# A nanobody interface on cold shock protein CspA

The cold shock-like protein CspA from Pseudomonadota presents a chemically mixed surface. Phenylalanine rings lie exposed on its β-strands, bordered by lysines, acidic residues and polar loops. A binder has to cover those rings while accommodating the charges around them.

Target sequence: MTTSTQTGTVKFFNATKGFGFIAPQDGSKDVFVHISAVERAGLGTLNENQKVSFDTERGDNGKISATNLKAL

Starting nanobody (VHH) sequence: QVQLVESGGGLVQPGGSLRLSCAASGFTVRTNDMGWFRQDPGKEREFVAALFSDGGSTAYADSVKGRFTISRDNAKNTLYLQMNNPKPEDTAVYYCARLSVTYDNGRAQLDEYWGQGTQVTVSS

Here is the predicted structure of the unmutated complex.
């Protein structure tokens, strides 16, 4: 059972640099995703235009990152 | 101190071309991940293109693929966005950014350093 706050589409993911952006389906601000979150989800990598569900978490400087990723 | 100054914006006709420049100081463009973003009034800022330090690989938003090209001039420490065949939907303020992954308590987060932006208007 998936409990997620958002769905979106991967705009890009550079596995060598270890990060990318997800465009939320609702048109809100693009969300940073780091390779550590991808690996934690058991996904290996992300592909351009891949659909995912995800939660967001706020860091110390108010920065938002994707977490709890699932492939759709 | 870090500074990014965008220039080259203006009015362009559909099907024309325009080149945006981003002069950087306080750091070296070649060794940093760089990007272009854009924002319409009342909308969120969106990713347009990135040029990565890992040998110069690039990424583009689908909406600009084949039309826009990101590049840099290392001698001038300047990032470029070549906008070919612009469309009215490309009208926005375009921002140059340095993109850094930083770690706080073992958590990766993105630290974006933005310029002030340059307006591009594509006539309809």
């Amino acid at each position: 059972m998936t409990t997620s706050t958002q769905t979106g589409t991967v705009k890009f993911f550079n596995a060598t640099k270890g990060f990318g952006f997800i465009a939320p389906q609702d048109g809100s601000k693009d969300v940073f995703v780091h390779i550590s979150a991808v690996e934690r989800a058991g996904l290996g990598t992300l592909n351009e235009n891949q659909k995912v569900s995800f939660d967001t978490e706020r860091g110390d400087n108010g920065k938002i990152s994707a977490t709890n990723l699932k492939a759709l | 101190q870090v500074q990014l100054v965008e220039s080259g914006g203006g009015l362009v006709q559909p099907g024309g071309s325009l080149r945006l420049s981003c002069a950087a100081s306080g750091f070296t463009v070649r060794t940093n991940d760089m990007g272009w973003f854009r924002q319409d009034p009342g909308k969120e800022r969106e990713f347009v293109a990135a040029l990565f330090s890992d040998g110069g690989s690039t990424a583009y938003a689908d909406s600009v693929k084949g039309r826009f090209t990101i590049s840099r001039d290392n001698a001038k420490n300047t990032l470029y966005l070549q906008m070919n065949n612009p469309k009215p939907e490309d009208t926005a303020v375009y921002y140059c950014a340095r993109l850094s992954v930083t770690y706080d308590n073992g958590r990766a987060q993105l630290d974006e350093y933005w310029g002030q932006g340059t307006q591009v208007t594509v006539s309809s």

All structures and effects described here were predicted, and none rests on a binding measurement. Residues are numbered sequentially along each chain, not by an antibody scheme. Each trial was built on the current lead, initially the starting nanobody, and compared with it.

## Around the target's Lys17

Trial 1 tested D33I+D54Y, and the takeaway was that predicted binding deteriorated sharply. In the starting design, binder Asp33 in CDR1 formed a salt bridge with target Lys17, and binder Asp54 in CDR2 lay against target Thr16 and Lys17. The variant could not be placed reliably on the target. Removing acidic groups beside a lysine was a plausible cause, but neither mutation was tested alone.

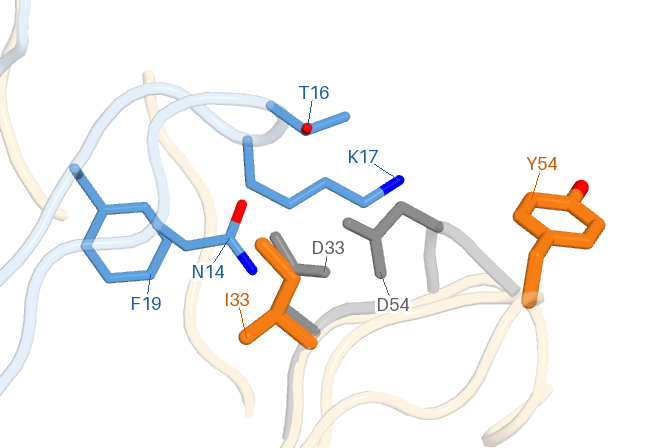
D33I+D54Y near target Asn14, Thr16, Lys17 and Phe19, with old side chains in gray, new ones in orange and target residues in blue. Each close-up shows one of several predicted models, with close polar atoms joined by dashes; the text goes by what most predictions agree on, which may be fewer bonds.

With D54K+L110Y in trial 2, predicted affinity fell far below that of the current lead. Again the position of the binder was uncertain. Lysine at binder position 54 may have repelled target Lys17, while tyrosine may have fitted poorly where Leu110 of CDR3 had rested on target Phe21 and Phe32.

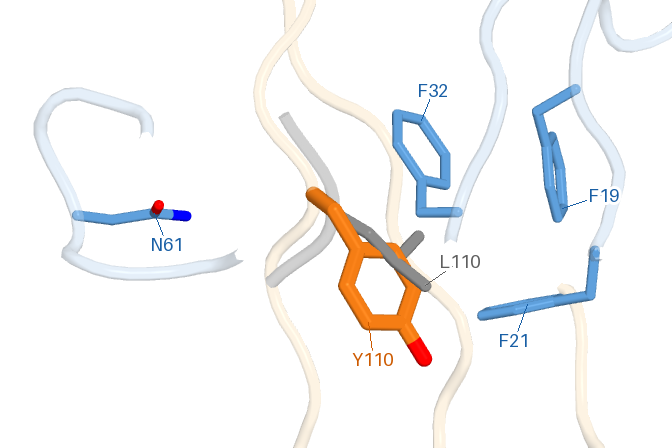
L110Y with target Phe19, Phe21, Phe32 and Asn61.

The D33Q+S53Y change in trial 3 was predicted to hurt binding severely. It replaced both the aspartate that paired with target Lys17 and the small CDR2 serine that hydrogen-bonded to it. No dependable bound arrangement emerged, so disruption around that lysine remained an inference. The starting design stayed the lead.

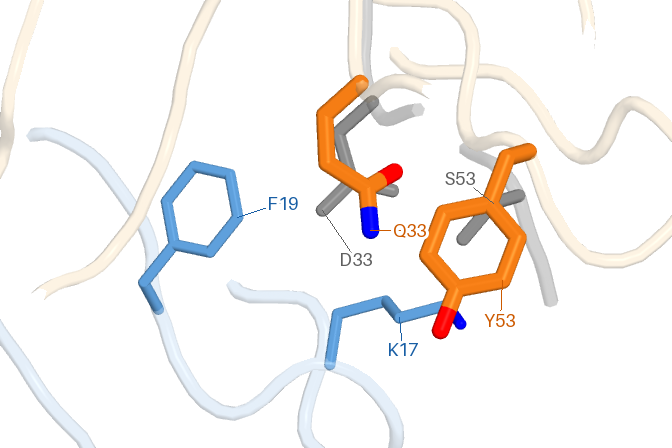
D33Q+S53Y beside target Lys17 and Phe19.

## CDR3 along the target's strands

In trial 4, adopting L99M+Q109W produced a large improvement in predicted binding. Binder Met99 touched target Phe19, as leucine had. Binder Gln109 had only grazed the target, whereas Trp109 lay across target Glu57, Arg58, Gly59, Lys63, Ile64 and Ser65. A broad indole ring can cover backbone and the aliphatic parts of charged side chains, which made it the likelier contributor, although it was not isolated.

Nearby, binder Asp111 replaced Glu112 as the salt-bridge partner of target Lys63. Binder Asp104 no longer sat close to the like-charged target Asp60, though binder Arg107 now met target Arg40. Both mutations were carried forward.

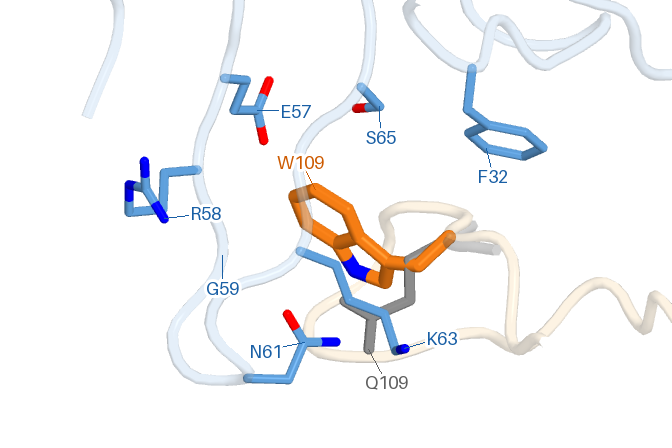
Q109W with target Phe32, Glu57, Arg58, Gly59, Asn61, Lys63 and Ser65.

Introduced in trial 5, N105G+E112V improved the computed affinity. Binder Asn105 had only brushed target Asp60, and binder Glu112 had done the same with target Phe21. Neither replacement made a lasting contact, and binder Tyr103 lost a hydrogen bond to target His34. The contacts therefore did not explain the gain, though glycine may have eased a turn in CDR3. This variant became the current lead.

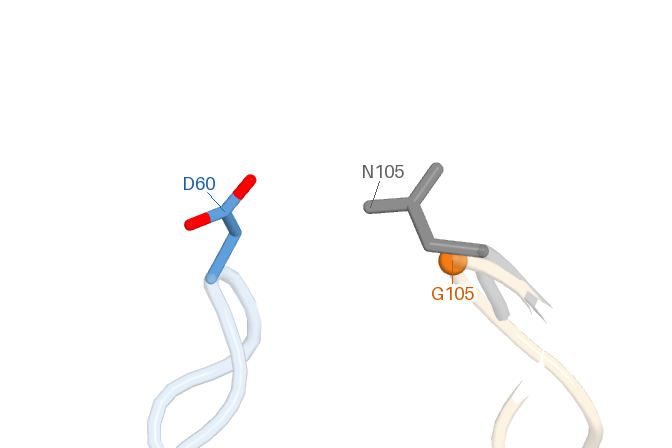
N105G near target Asp60.

The predicted affinity of D104S+L110Y, in trial 6, came out far behind the current lead. Serine at binder position 104 remained at the fringe of target Asn61, like the aspartate before it. Binder Leu110 had reached target Phe19, Phe21 and Phe32, but tyrosine missed Phe19, and framework Phe37 of the binder lost contact with target Phe21. These losses suggested that the larger ring fitted the aromatic patch poorly.

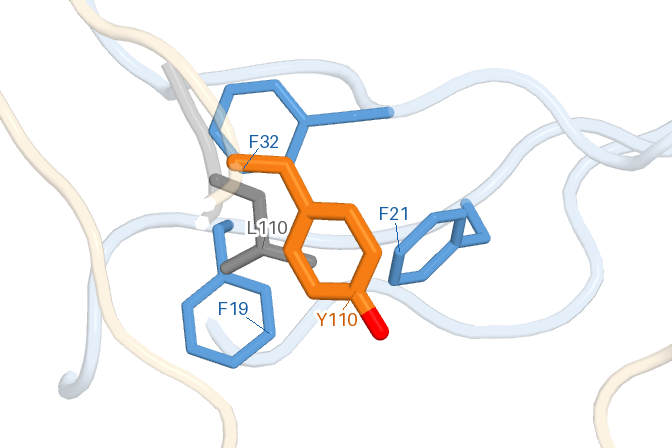
L110Y against target Phe19, Phe21 and Phe32.

For M99V+V101F in trial 7, the takeaway was a steep deterioration in modelled binding. Both binder positions still touched target Phe19, but residue 101 exchanged target His34 for Phe32. Binder Leu110 lost its contact with target Phe19, and binder Asp104 again approached target Asp60. Shortening one side chain and enlarging its neighbor may have upset their shared fit, even though both stayed hydrophobic.

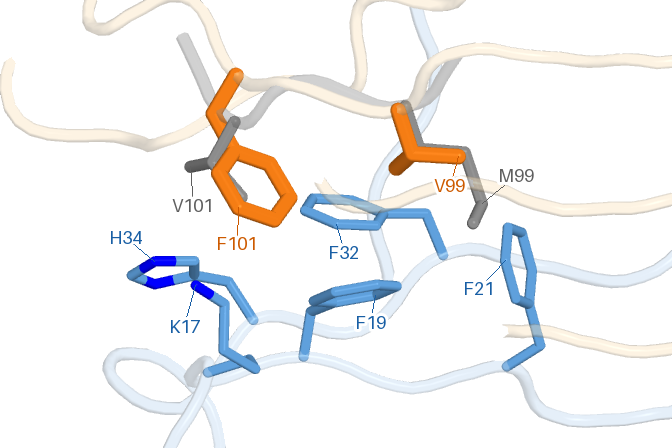
M99V+V101F with target Lys17, Phe19, Phe21, Phe32 and His34.

With D104N in trial 8, predicted affinity stayed about level with the current lead. Binder Asp104 had made only glancing contact with target Asn61, and asparagine skimmed both Asp60 and Asn61. The charge appeared to matter little at this loop edge, and the mutation was not kept.

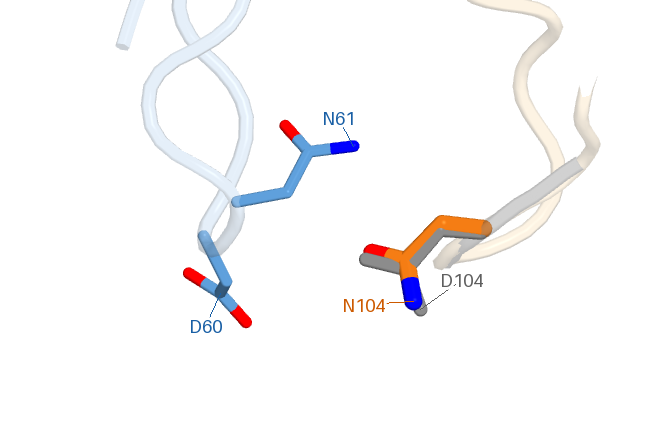
D104N beside target Asp60 and Asn61.

The R107P change in trial 9 was predicted to hurt binding. Binder Arg107 had formed a salt bridge with target Glu57 while lying against Arg40 on the target's helix. Proline still touched Glu57 but could not pair with its charge. New hydrogen bonds, from binder Tyr103 to target His34 and between the binder Ala108 backbone and target Ser65, did not compensate. The salt bridge seemed worth the nearby like charge, although proline may also have constrained the loop.

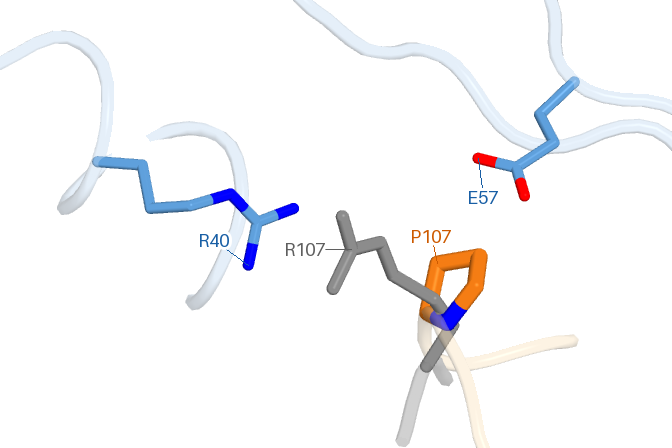
R107P with target Arg40 and Glu57.

In trial 10, taking on A108G+L110G resulted in a large predicted loss of binding. Binder Ala108 had rested on target His34 and binder Leu110 on the phenylalanine patch, whereas the glycines scarcely reached the target. Binder Ser57 also lost its hydrogen bond to target Asn14. Removing the side chains probably left the rings poorly covered and loosened CDR3.

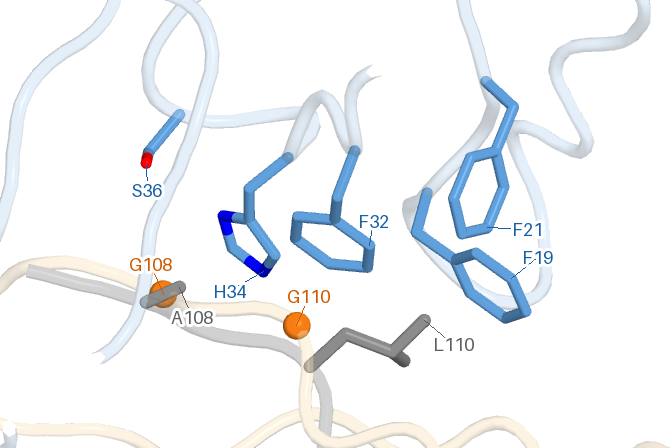
A108G+L110G with target Phe19, Phe21, Phe32, His34 and Ser36.

## CDR2 and the edges of CDR3

Introduced in trial 11, D54N+D104Y left the computed affinity essentially unchanged. Asn54 gave up the binder's contacts from that position with target Asn14, Thr16 and Lys17, while binder Tyr104 settled against target Asp60 and Asn61. Binder Glu46 gained a salt bridge with target Lys11. Either both positions were tolerant or the gains offset the losses, and the current lead was retained.

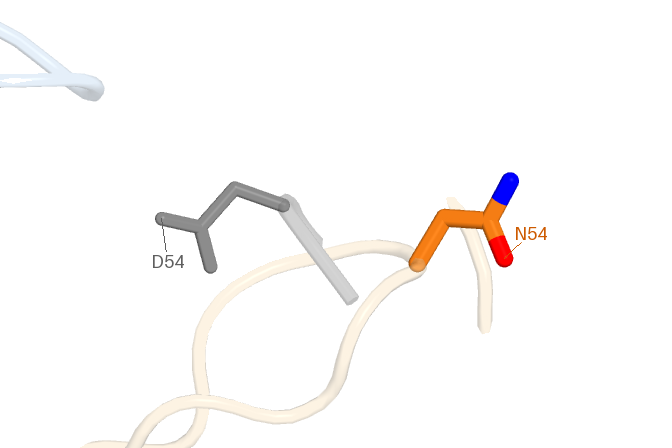
D54N, with the old binder laid onto the new pose and no target residue close enough to be drawn.

The predicted affinity of D111S, in trial 12, came out about even with the current lead. Serine gave up the salt bridge between binder Asp111 and target Lys63, leaving only a faint contact. Exposed ion pairs often contribute little because water competes for both charges, which may have applied here. Asp111 was retained.

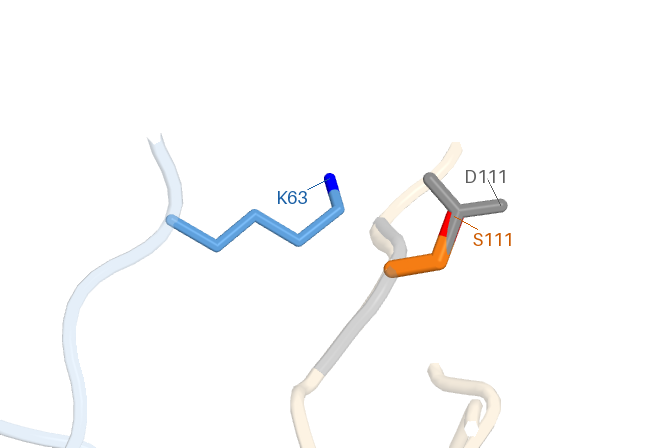
D111S beside target Lys63.

The takeaway for S53D+R107P in trial 13 was weaker predicted binding. Binder Asp53 turned the serine's hydrogen bond to target Lys17 into a salt bridge. However, binder Pro107 again removed the ion pair with target Glu57, and binder Asp111 lost its pairing with target Lys63. The decline resembled that of R107P alone, so the added acid offered no evident rescue.

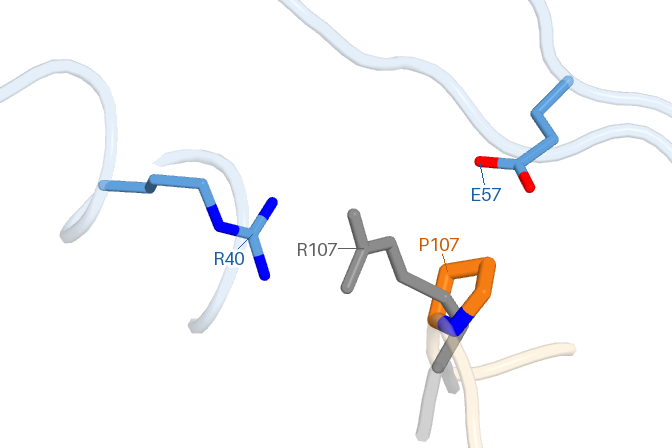
R107P near target Arg40 and Glu57.

With F52I in trial 14, predicted affinity dropped below that of the current lead. Phe52 in the binder's CDR2 had spanned target Phe12, Asn14, Lys17 and Phe19, but isoleucine reached only Lys17. The hydrogen bond from binder Ser57 to target Asn14 also disappeared, although binder Met99 gained contact with target Phe21. This single mutation suggested that the site needed the reach and flat face of a ring as well as hydrophobicity.

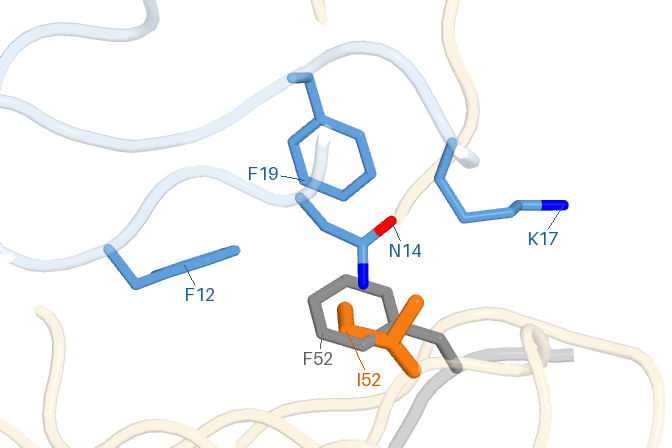
F52I with target Phe12, Asn14, Lys17 and Phe19.

## CDR3 beside the target's Lys63

The W109E+L110F change in trial 15 was predicted to hurt binding greatly. Binder Glu109 touched only target Asn61, abandoning the broad surface that tryptophan had covered. Binder Phe110 still reached the same phenylalanines as leucine, while binder Asp104 moved near the like-charged target Asp60. Loss of the indole was the most apparent cause, though a poor fit at position 110 could not be excluded.

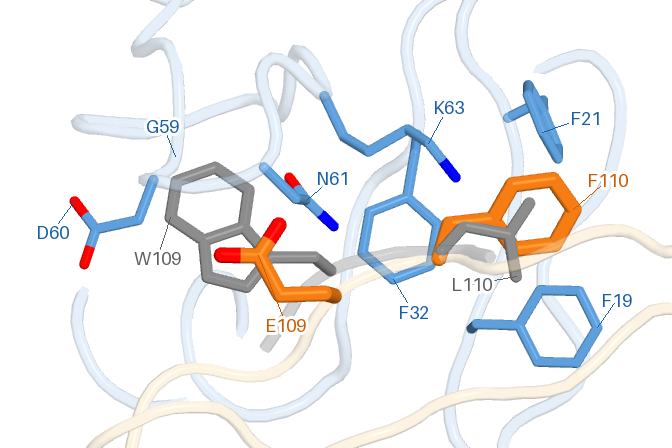
W109E+L110F with target Phe19, Phe21, Phe32, Gly59, Asp60, Asn61 and Lys63.

In trial 16, adopting T102I resulted in improved predicted binding. Binder Thr102 had made no persistent contact, whereas isoleucine lay against target Lys63, probably along its aliphatic stem. Binder Asp104 also gained a hydrogen bond to target Asn61, and binder Trp109 extended onto that residue. The mutation was carried forward.

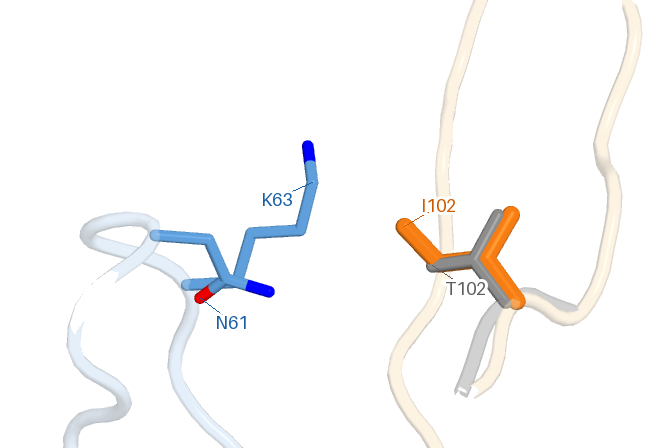
T102I beside target Asn61 and Lys63.

## The whole interface

The best design combined L99M+T102I+N105G+Q109W+E112V, all in CDR3. It had a confidently modelled interface and was predicted to bind far better than the starting nanobody.

Final sequence: QVQLVESGGGLVQPGGSLRLSCAASGFTVRTNDMGWFRQDPGKEREFVAALFSDGGSTAYADSVKGRFTISRDNAKNTLYLQMNNPKPEDTAVYYCARMSVIYDGGRAWLDVYWGQGTQVTVSS

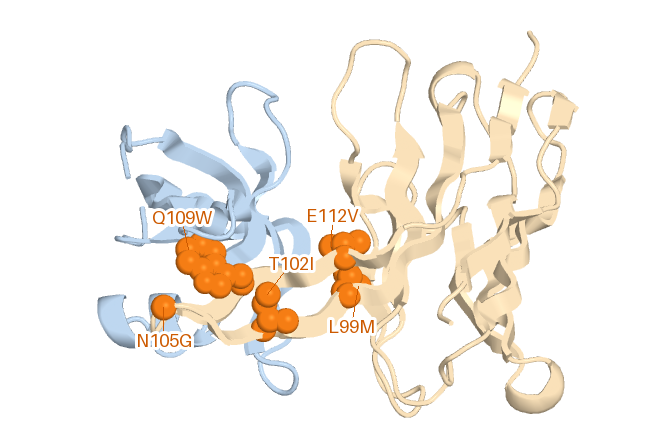
The final complex, with the target in pale blue, the binder in pale orange and side chains that differ from the start as orange spheres.

The predictions favored closely fitted hydrophobic cover for the target's aromatic strands. This came from a ring at binder position 52 and aliphatic side chains at 99, 101, 108 and 110, alongside the untested framework residues Phe37 and Phe47. Beside that patch, they favored binder Trp109 across the target's Glu57–Ser65 segment and binder Ile102 against target Lys63.

Among polar contacts, the predictions supported keeping binder Arg107 opposite target Glu57 and, less conclusively, binder Asp33 and Ser53 beside target Lys17. Binder positions 104 and 111 appeared more tolerant. The changes to avoid were proline at 107, isoleucine at 52 and, on evidence from paired mutations only, removing Trp109, enlarging Val101 or replacing Leu110 with glycine or an aromatic residue.